# Mutating a nanobody against an Actinomycetes glyoxalase-superfamily protein

The target is a Glyoxalase/Bleomycin resistance protein/Dioxygenase superfamily protein from Actinomycetes.

Target sequence: MTDDHPLVHHVELWMDDLALAEKQWGPVLTALGCEPFQKWENGRSWRAGGSYVVIEQSPALRPGGHDRMRAGINHLALRAPALARDSALRSIALSVGWQERIDTGQALHLVDGQGFELELVYEE

Starting nanobody binder, numbered sequentially along the chain: QLQLVESGGGLVQAGGSLRLSCTASGSTGTMGWFRQGPGKEREFVAYILIVLDATYYADSVKGRFTISRDNAKNTLYLQMNSLKSEDTAVYYCAARRLGVVSPLVWGKGTRVTVSS

In silico complex, binder last:
Amino acid sequence: MTDDHPLVHHVELWMDDLALAEKQWGPVLTALGCEPFQKWENGRSWRAGGSYVVIEQSPALRPGGHDRMRAGINHLALRAPALARDSALRSIALSVGWQERIDTGQALHLVDGQGFELELVYEE
Amino acid sequence: QLQLVESGGGLVQAGGSLRLSCTASGSTGTMGWFRQGPGKEREFVAYILIVLDATYYADSVKGRFTISRDNAKNTLYLQMNSLKSEDTAVYYCAARRLGVVSPLVWGKGTRVTVSS
């Protein structure tokens, strides 16, 4: 059992297109073992243990989109506790529109259709 | 403790069909098939995200293999059609519970040999 009191309670990512974000993030987070958690008009979340990821198309969102090369979040790293190279995760991600930026053998770096980078860190 | 038992492997002629089964002893949120051919690394074949009712396939098996699940029997299937010699491998069932990020649970595997 993973940590019931993780350091990160949740992360909230604001997206320009909720439907696209759900299409891309839902399958990857579910494949990692997260379960659907919250659902409302402008957002979705997925939970594993005591931590969750929120995707929201907020009414307060300003134009400009996400740019991982500006000050702020460059990427989000999540644990993928499988032996090195989980080709199922890669295949699932690519099928829903993620693009692979790099696979180091110890981590897979993916970029979604809105410019967010997700790093899946292989452990064990 | 979640356990997975595969069955249905065997010897088959190229062009033939086999159906693999995997019965889980407990609740699962995702399940799939992997395979390891002679001298090769274990590779992804097909996967199902049960909550989303979504299926995914490796390019090498698309159109020939179909993954499915009988929820009442807690059993995962892999229907393999148009088998080729390169499909020869030990096929492993793998599964993960939802709600906790944890390692995949693996079955012991079932051998499929495709002869020409």

Every structure and every effect on binding described here is a computational prediction, not a measurement.

## Round 1

Claim: the binder's p.Tyr56Arg variant is predicted to bind better than the starting design, the initial reference. Agree or disagree?

Result: Disagree; it is predicted to bind far worse, and the reference stays. Binder Tyr56, at the edge of CDR2, rests against Ile92 and Ser95 on a target helix. The variant cannot be placed reliably, so its contacts are unknown. A flexible, charged arginine probably covers this partly hydrophobic patch poorly.

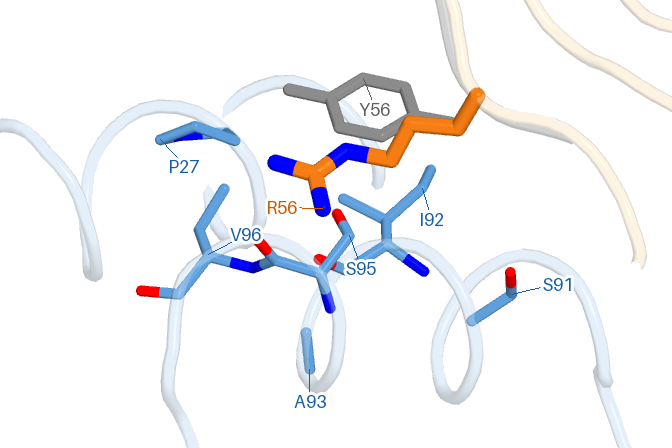
Close-up of p.Tyr56Arg laid onto the reference pose, with the old side chain gray, the new one orange and target residues, including Ile92 and Ser95, blue. The close-ups each come from a single predicted structure, whose polar contacts are dashed; the discussion ignores those that don't recur across predictions.

## Round 2

Does p.Leu52Gln + p.Gly99Tyr sacrifice predicted binding strength?

Result: Yes, a great deal, and the pair is dropped. In the reference, binder Leu52 touches target Pro27 and Thr30, while Gly99 in CDR3 forms backbone hydrogen bonds with target loop residues Gly33 and Gly49. No dependable pose emerges for the variant. Glutamine may weaken a nonpolar contact, or tyrosine may obstruct the close approach of the backbones.

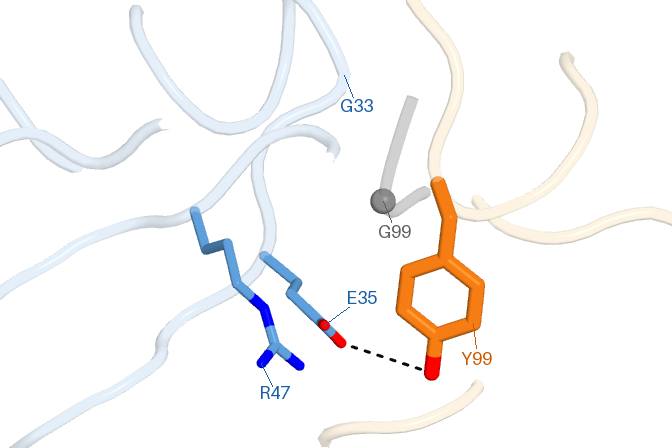
The p.Gly99Tyr site with target Gly33, Glu35 and Arg47.

## Round 3

Is the p.Thr30Asn + p.Val100Thr variant expected to bind less or more avidly than the reference?

Result: Less avidly, so neither mutation is kept. Binder Thr30, in CDR1, lies against the target's own Thr30, and binder Val100 only grazes target Gly33 and Gly49. Both replacements are more polar, but the variant's placement is too uncertain for contacts to explain the loss.

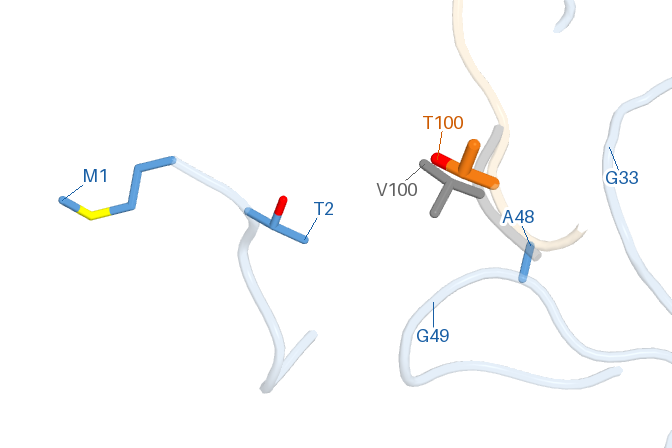
The p.Val100Thr site with target Gly33, Ala48 and Gly49.

## Round 4

Claim: p.Thr30Ser + p.Val101Ile makes a better predicted binder than the reference. Agree or disagree?

Result: Agree, it is predicted to bind better and becomes the reference. Binder Val101 meets target Arg79 and Pro81; isoleucine, one carbon larger, keeps both and also reaches target Leu32 and Ala48. Binder Ser30 gives up the contact with target Thr30. Fuller packing at 101 is a plausible source of the gain, though the pair does not isolate it.

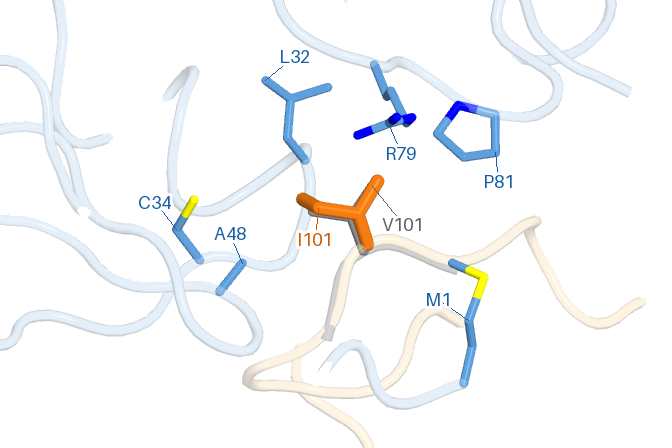
The p.Val101Ile site with target Leu32, Ala48, Arg79 and Pro81.

## Round 5

Does p.Ala54Ser sacrifice modelled binding strength?

Result: No, modelled strength is roughly preserved, but the mutation is not carried forward. Neither alanine nor serine at this CDR2 position makes lasting contact with the target, so the added hydroxyl presumably has nothing to engage.

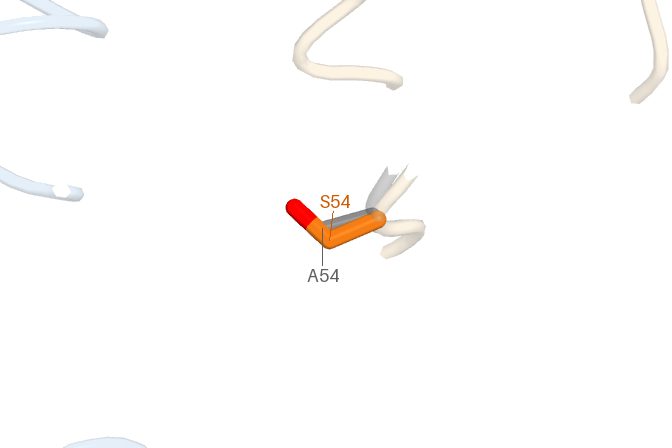
The p.Ala54Ser site, with no target residue close enough to draw.

## Round 6

Would you expect the p.Ser102Glu variant to bind less or more avidly than the reference?

Result: More avidly, by prediction, and it becomes the reference. Binder residue 102 only brushes target Pro81 before and after, so its own contacts do not explain the gain. Nearby, binder Leu98 and Ile101 gain contact with target Gly33, while binder Val100 loses a backbone hydrogen bond to it. Glutamate may act indirectly, changing how CDR3 settles.

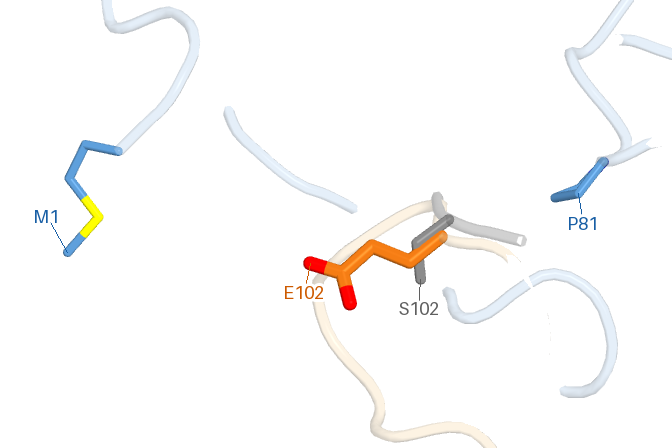
The p.Ser102Glu site with target Met1 and Pro81.

## Round 7

Claim: p.Leu49Phe + p.Ile101Pro improves predicted binding over the reference. Agree or disagree?

Result: Disagree; predicted binding is far worse, and both are discarded. Binder Leu49 fits against Pro27, Thr30 and Ala31 on a target helix, and binder Ile101 nestles among target Leu32, Gly33, Ala48, Arg79 and Pro81. The variant finds no convincing position. Phenylalanine could be too bulky for the helix face, while proline could both bend CDR3 and underfill its pocket.

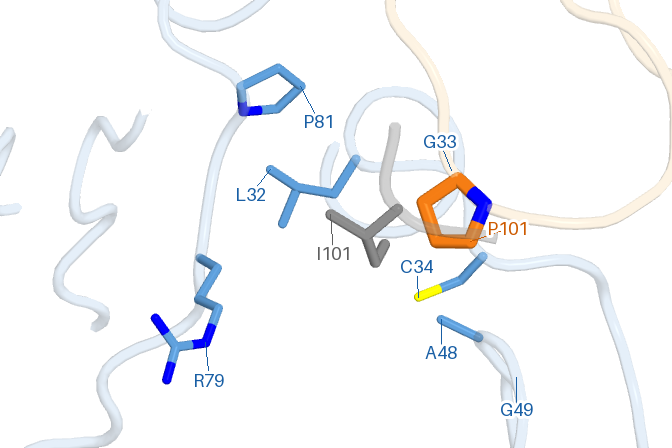
The p.Ile101Pro site with target Leu32, Gly33, Ala48, Arg79 and Pro81.

## Round 8

Does p.Leu98Val + p.Leu104Ile give up computed binding strength?

Result: Yes, by a wide margin, and the reference stands. Binder Leu98 spans target Gly33 and Glu35, whereas the shorter valine reaches only Glu35. At binder position 104, isoleucine firms up a faint contact with target Leu83. These small shifts hardly explain so large a loss. Both new side chains branch next to the backbone, which might strain CDR3.

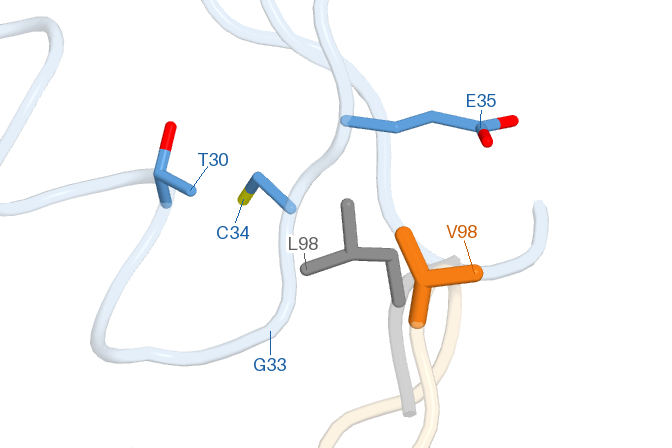
The p.Leu98Val site with target Thr30, Gly33, Cys34 and Glu35.

## Round 9

Can you tell whether the p.Tyr56Trp variant is predicted to bind less or more avidly than the reference?

Result: Far less avidly, so tyrosine stays. In the reference, binder Tyr56 leans on target Ile92. Tryptophan keeps that contact, adds target Pro27 and hydrogen-bonds to target Ser95. The contacts therefore do not account for the loss, although the larger ring may disturb how the binder sits.

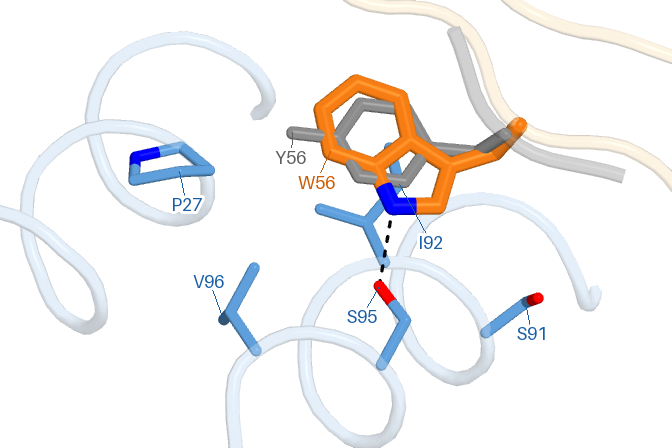
The p.Tyr56Trp site with target Pro27, Ile92 and Ser95.

## Round 10

Claim: the p.Arg96Val + p.Gly99Trp variant is modelled as a better binder than the reference. Agree or disagree?

Result: Disagree; it is modelled as far worse and is set aside. Binder Arg96 hydrogen-bonds to the backbone of target Ala31 and lies against target Leu32, while binder Gly99 pairs with the backbones of target Gly33 and Gly49. The variant has no trustworthy pose. Valine's side chain cannot donate a hydrogen bond and tryptophan probably crowds the target loops, so either could be responsible.

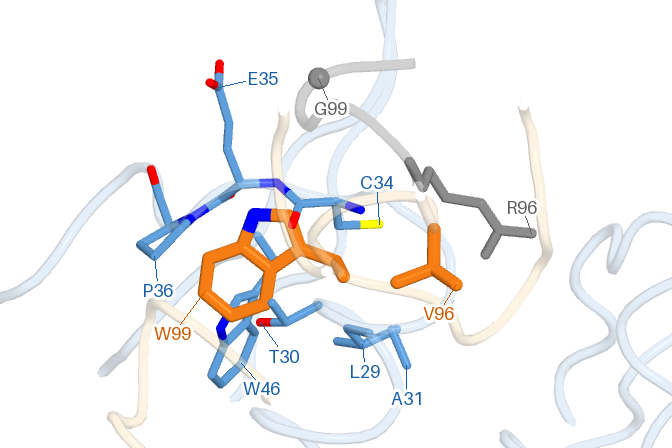
The p.Arg96Val + p.Gly99Trp variant laid onto the reference pose, with target Thr30, Ala31, Cys34, Glu35 and Trp46.

## Round 11

Does p.Val100Met + p.Ile101Ala sacrifice predicted binding strength?

Result: Yes, heavily, and the reference is unchanged. Binder Val100 only skims target Leu32, Gly33, Ala48 and Gly49, whereas Ile101 fills the pocket between target Leu32 and Pro81. The variant's placement is unresolved. Alanine would leave much of that pocket empty, a likely cost, though methionine may contribute.

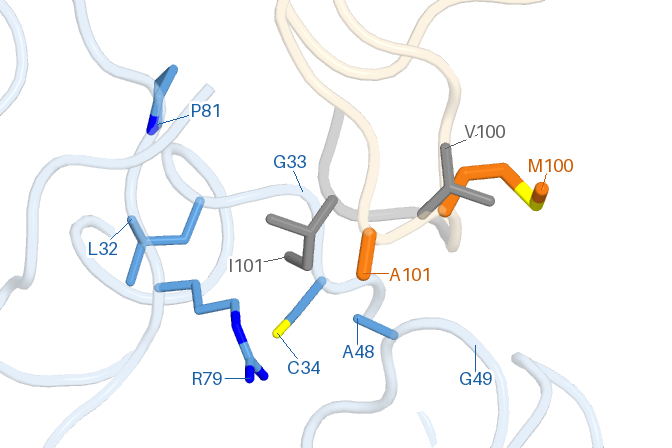
The p.Val100Met + p.Ile101Ala sites with target Leu32, Gly33, Ala48, Arg79 and Pro81.

## Round 12

Is the p.Val100Thr + p.Ile101Val variant computed to bind less or more avidly than the reference?

Result: Far less avidly, and it is not retained. Binder Thr100 gains a backbone hydrogen bond with target Gly33, but Val101 keeps only target Pro81, losing Leu32, Gly33, Ala48 and Arg79. Binder Leu98 also slips off Gly33. The new bond apparently cannot offset the lost packing.

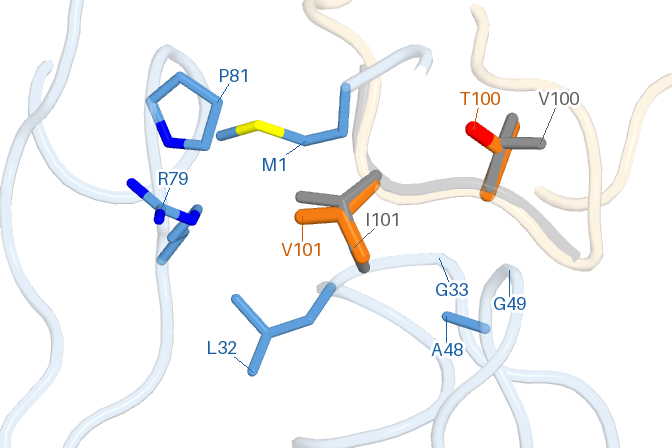
The p.Val100Thr + p.Ile101Val sites with target Leu32, Gly33, Ala48, Arg79 and Pro81.

## Round 13

Claim: p.Val100Tyr gives a better predicted binder than the reference. Agree or disagree?

Result: Disagree; the prediction is about equal, and valine stays. In place of valine's glancing contacts, binder Tyr100 hydrogen-bonds to target Gly33, backbone to backbone. The ring finds no steady partner, suggesting that this position has room for bulk but gains little from it.

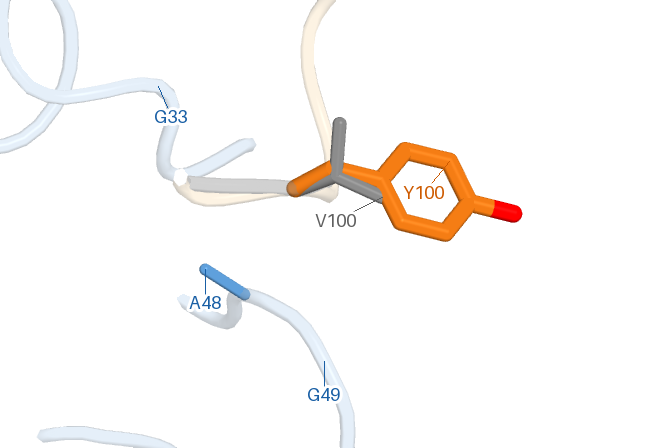
The p.Val100Tyr site with target Gly33, Ala48 and Gly49.

## Round 14

Does p.Leu52Tyr + p.Leu98Ser sacrifice modelled binding strength?

Result: No, modelled strength improves, making this the reference. Binder Tyr52 keeps leucine's contact with target Thr30, trades Pro27 for Gly26 and hydrogen-bonds to target Trp46. Binder Ser98 only grazes target Gly33 to Glu35, where leucine made firmer contact. Meanwhile, target Gly33 gains packing from binder Arg96 and a backbone hydrogen bond with binder Val100. A ring with a polar tip seems suited to bridging the target's helix and strand, but neither mutation can take sole credit.

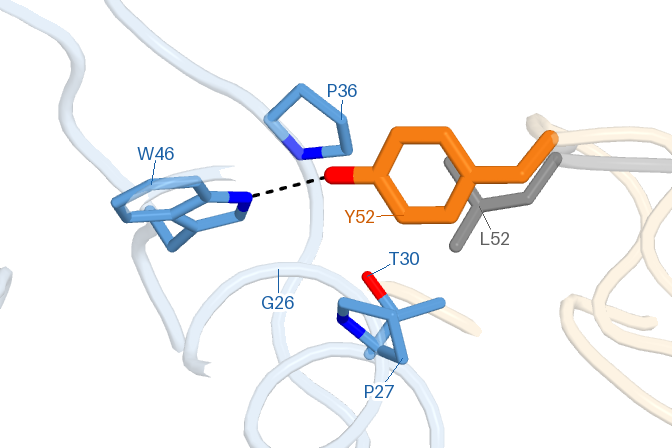
The p.Leu52Tyr site with target Gly26, Pro27, Thr30 and Trp46.

## Round 15

Would you expect the p.Gly99Thr + p.Glu102Trp variant to bind less or more avidly than the reference?

Result: Far less avidly in the prediction, so the reference holds. Binder Thr99 loses glycine's backbone bonds to target Gly33 and Gly49, and Trp102 loses the faint touch on target Pro81. Binder Arg96, Val100 and Ile101 also let go of Gly33, although Tyr56 gains target Ser95. A side chain at 99 may pry the loops apart, consistent with rounds 2 and 10, though each involves a second mutation.

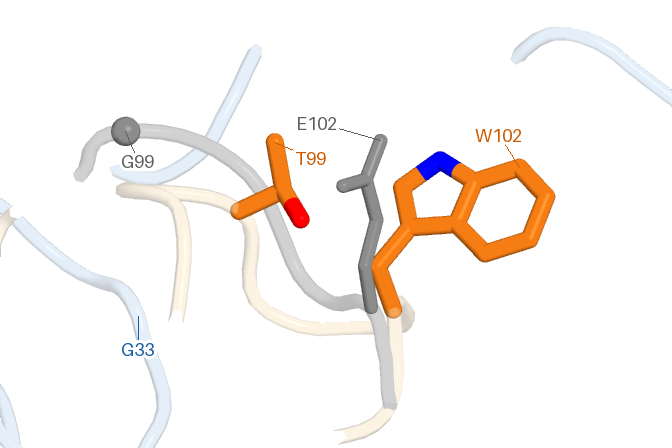
The p.Gly99Thr + p.Glu102Trp sites with target Gly33, the reference binder laid onto the variant's pose.

## Round 16

Claim: the p.Val100Ile + p.Ile101Val variant is predicted to bind better than the reference. Agree or disagree?

Result: Disagree; it is predicted to bind worse and is dropped. Binder residue 100 keeps its backbone bond with target Gly33, and binder Tyr56 gains target Ser95, but Val101 again touches only Pro81 in the target pocket. The swap suggests that the extra carbon is more useful at 101 than at 100.

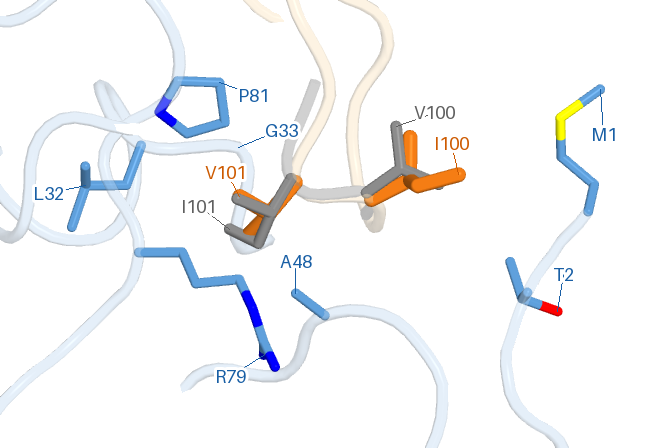
The p.Val100Ile + p.Ile101Val sites with target Leu32, Gly33, Ala48, Arg79 and Pro81.

## Round 17

Does p.Tyr56Val + p.Val100Tyr give up computed binding strength?

Result: Yes, a large amount, and neither is adopted. Binder Val56 keeps target Ile92 and adds Ser91, while Tyr100 keeps the bond to target Gly33 and reaches Met1 and Thr2. Binder Leu49 gains target Ile92 and binder Tyr52 gains target Pro27, but binder Leu104 leaves target Asp86. These contacts offer no clear explanation. Since p.Val100Tyr alone is about neutral on an earlier reference, losing Tyr56 is the likelier cause.

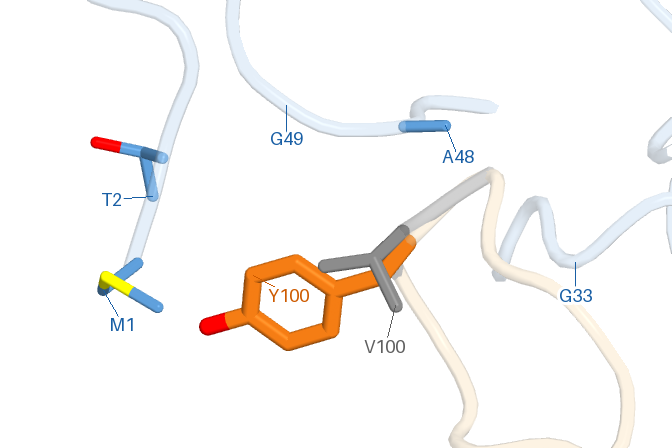
The p.Val100Tyr site with target Met1, Thr2, Gly33, Ala48 and Gly49.

## What this target wants from a binder

The best design is the reference from round 14. It carries p.Thr30Ser + p.Leu52Tyr + p.Leu98Ser + p.Val101Ile + p.Ser102Glu and is predicted to bind far better than the start, through a confidently modelled interface.

Final sequence: QLQLVESGGGLVQAGGSLRLSCTASGSTGSMGWFRQGPGKEREFVAYILIVYDATYYADSVKGRFTISRDNAKNTLYLQMNSLKSEDTAVYYCAARRSGVIEPLVWGKGTRVTVSS

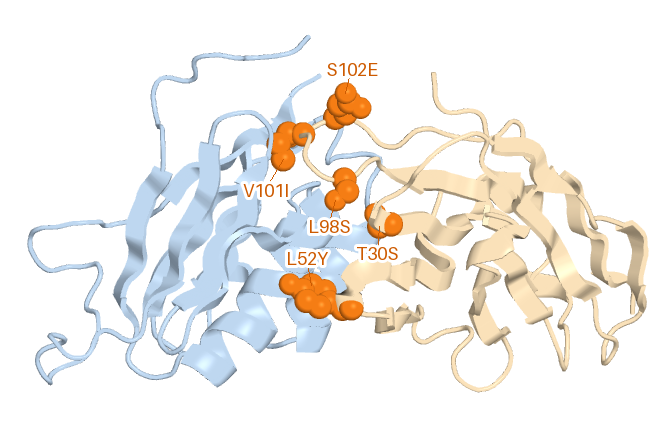
The whole final complex, with the target pale blue, the binder pale orange and side chains that differ from the start as orange spheres.

The predictions favor a CDR3 that lies close against target Gly33 and Gly49. That means glycine at binder position 99 for backbone hydrogen bonding, and isoleucine at 101 to fill the pocket lined by target Leu32, Ala48, Arg79 and Pro81. Binder Arg96 adds a hydrogen bond to target Ala31 and a salt bridge with target Asp86. Glutamate is favored over serine at binder position 102, apparently indirectly.

In and around the binder's CDR2, the favored design has leucine at 49 against the target helix bearing Thr30, tyrosine at 52 reaching target Trp46 (tested only alongside binder Ser98), and tyrosine at 56 over target Ile92. Binder Phe34, Phe44 and Tyr47 provide aromatic cover for the target helix around Ala88, though no round tests them.

The predictions argue against arginine or tryptophan at binder position 56. From paired mutations, they also disfavor valine there, larger residues at 99, valine, alanine or proline at 101, and p.Leu98Val + p.Leu104Ile. Serine at 54 and tyrosine at 100 appear tolerated without benefit, and extra contacts alone do not guarantee better predicted binding.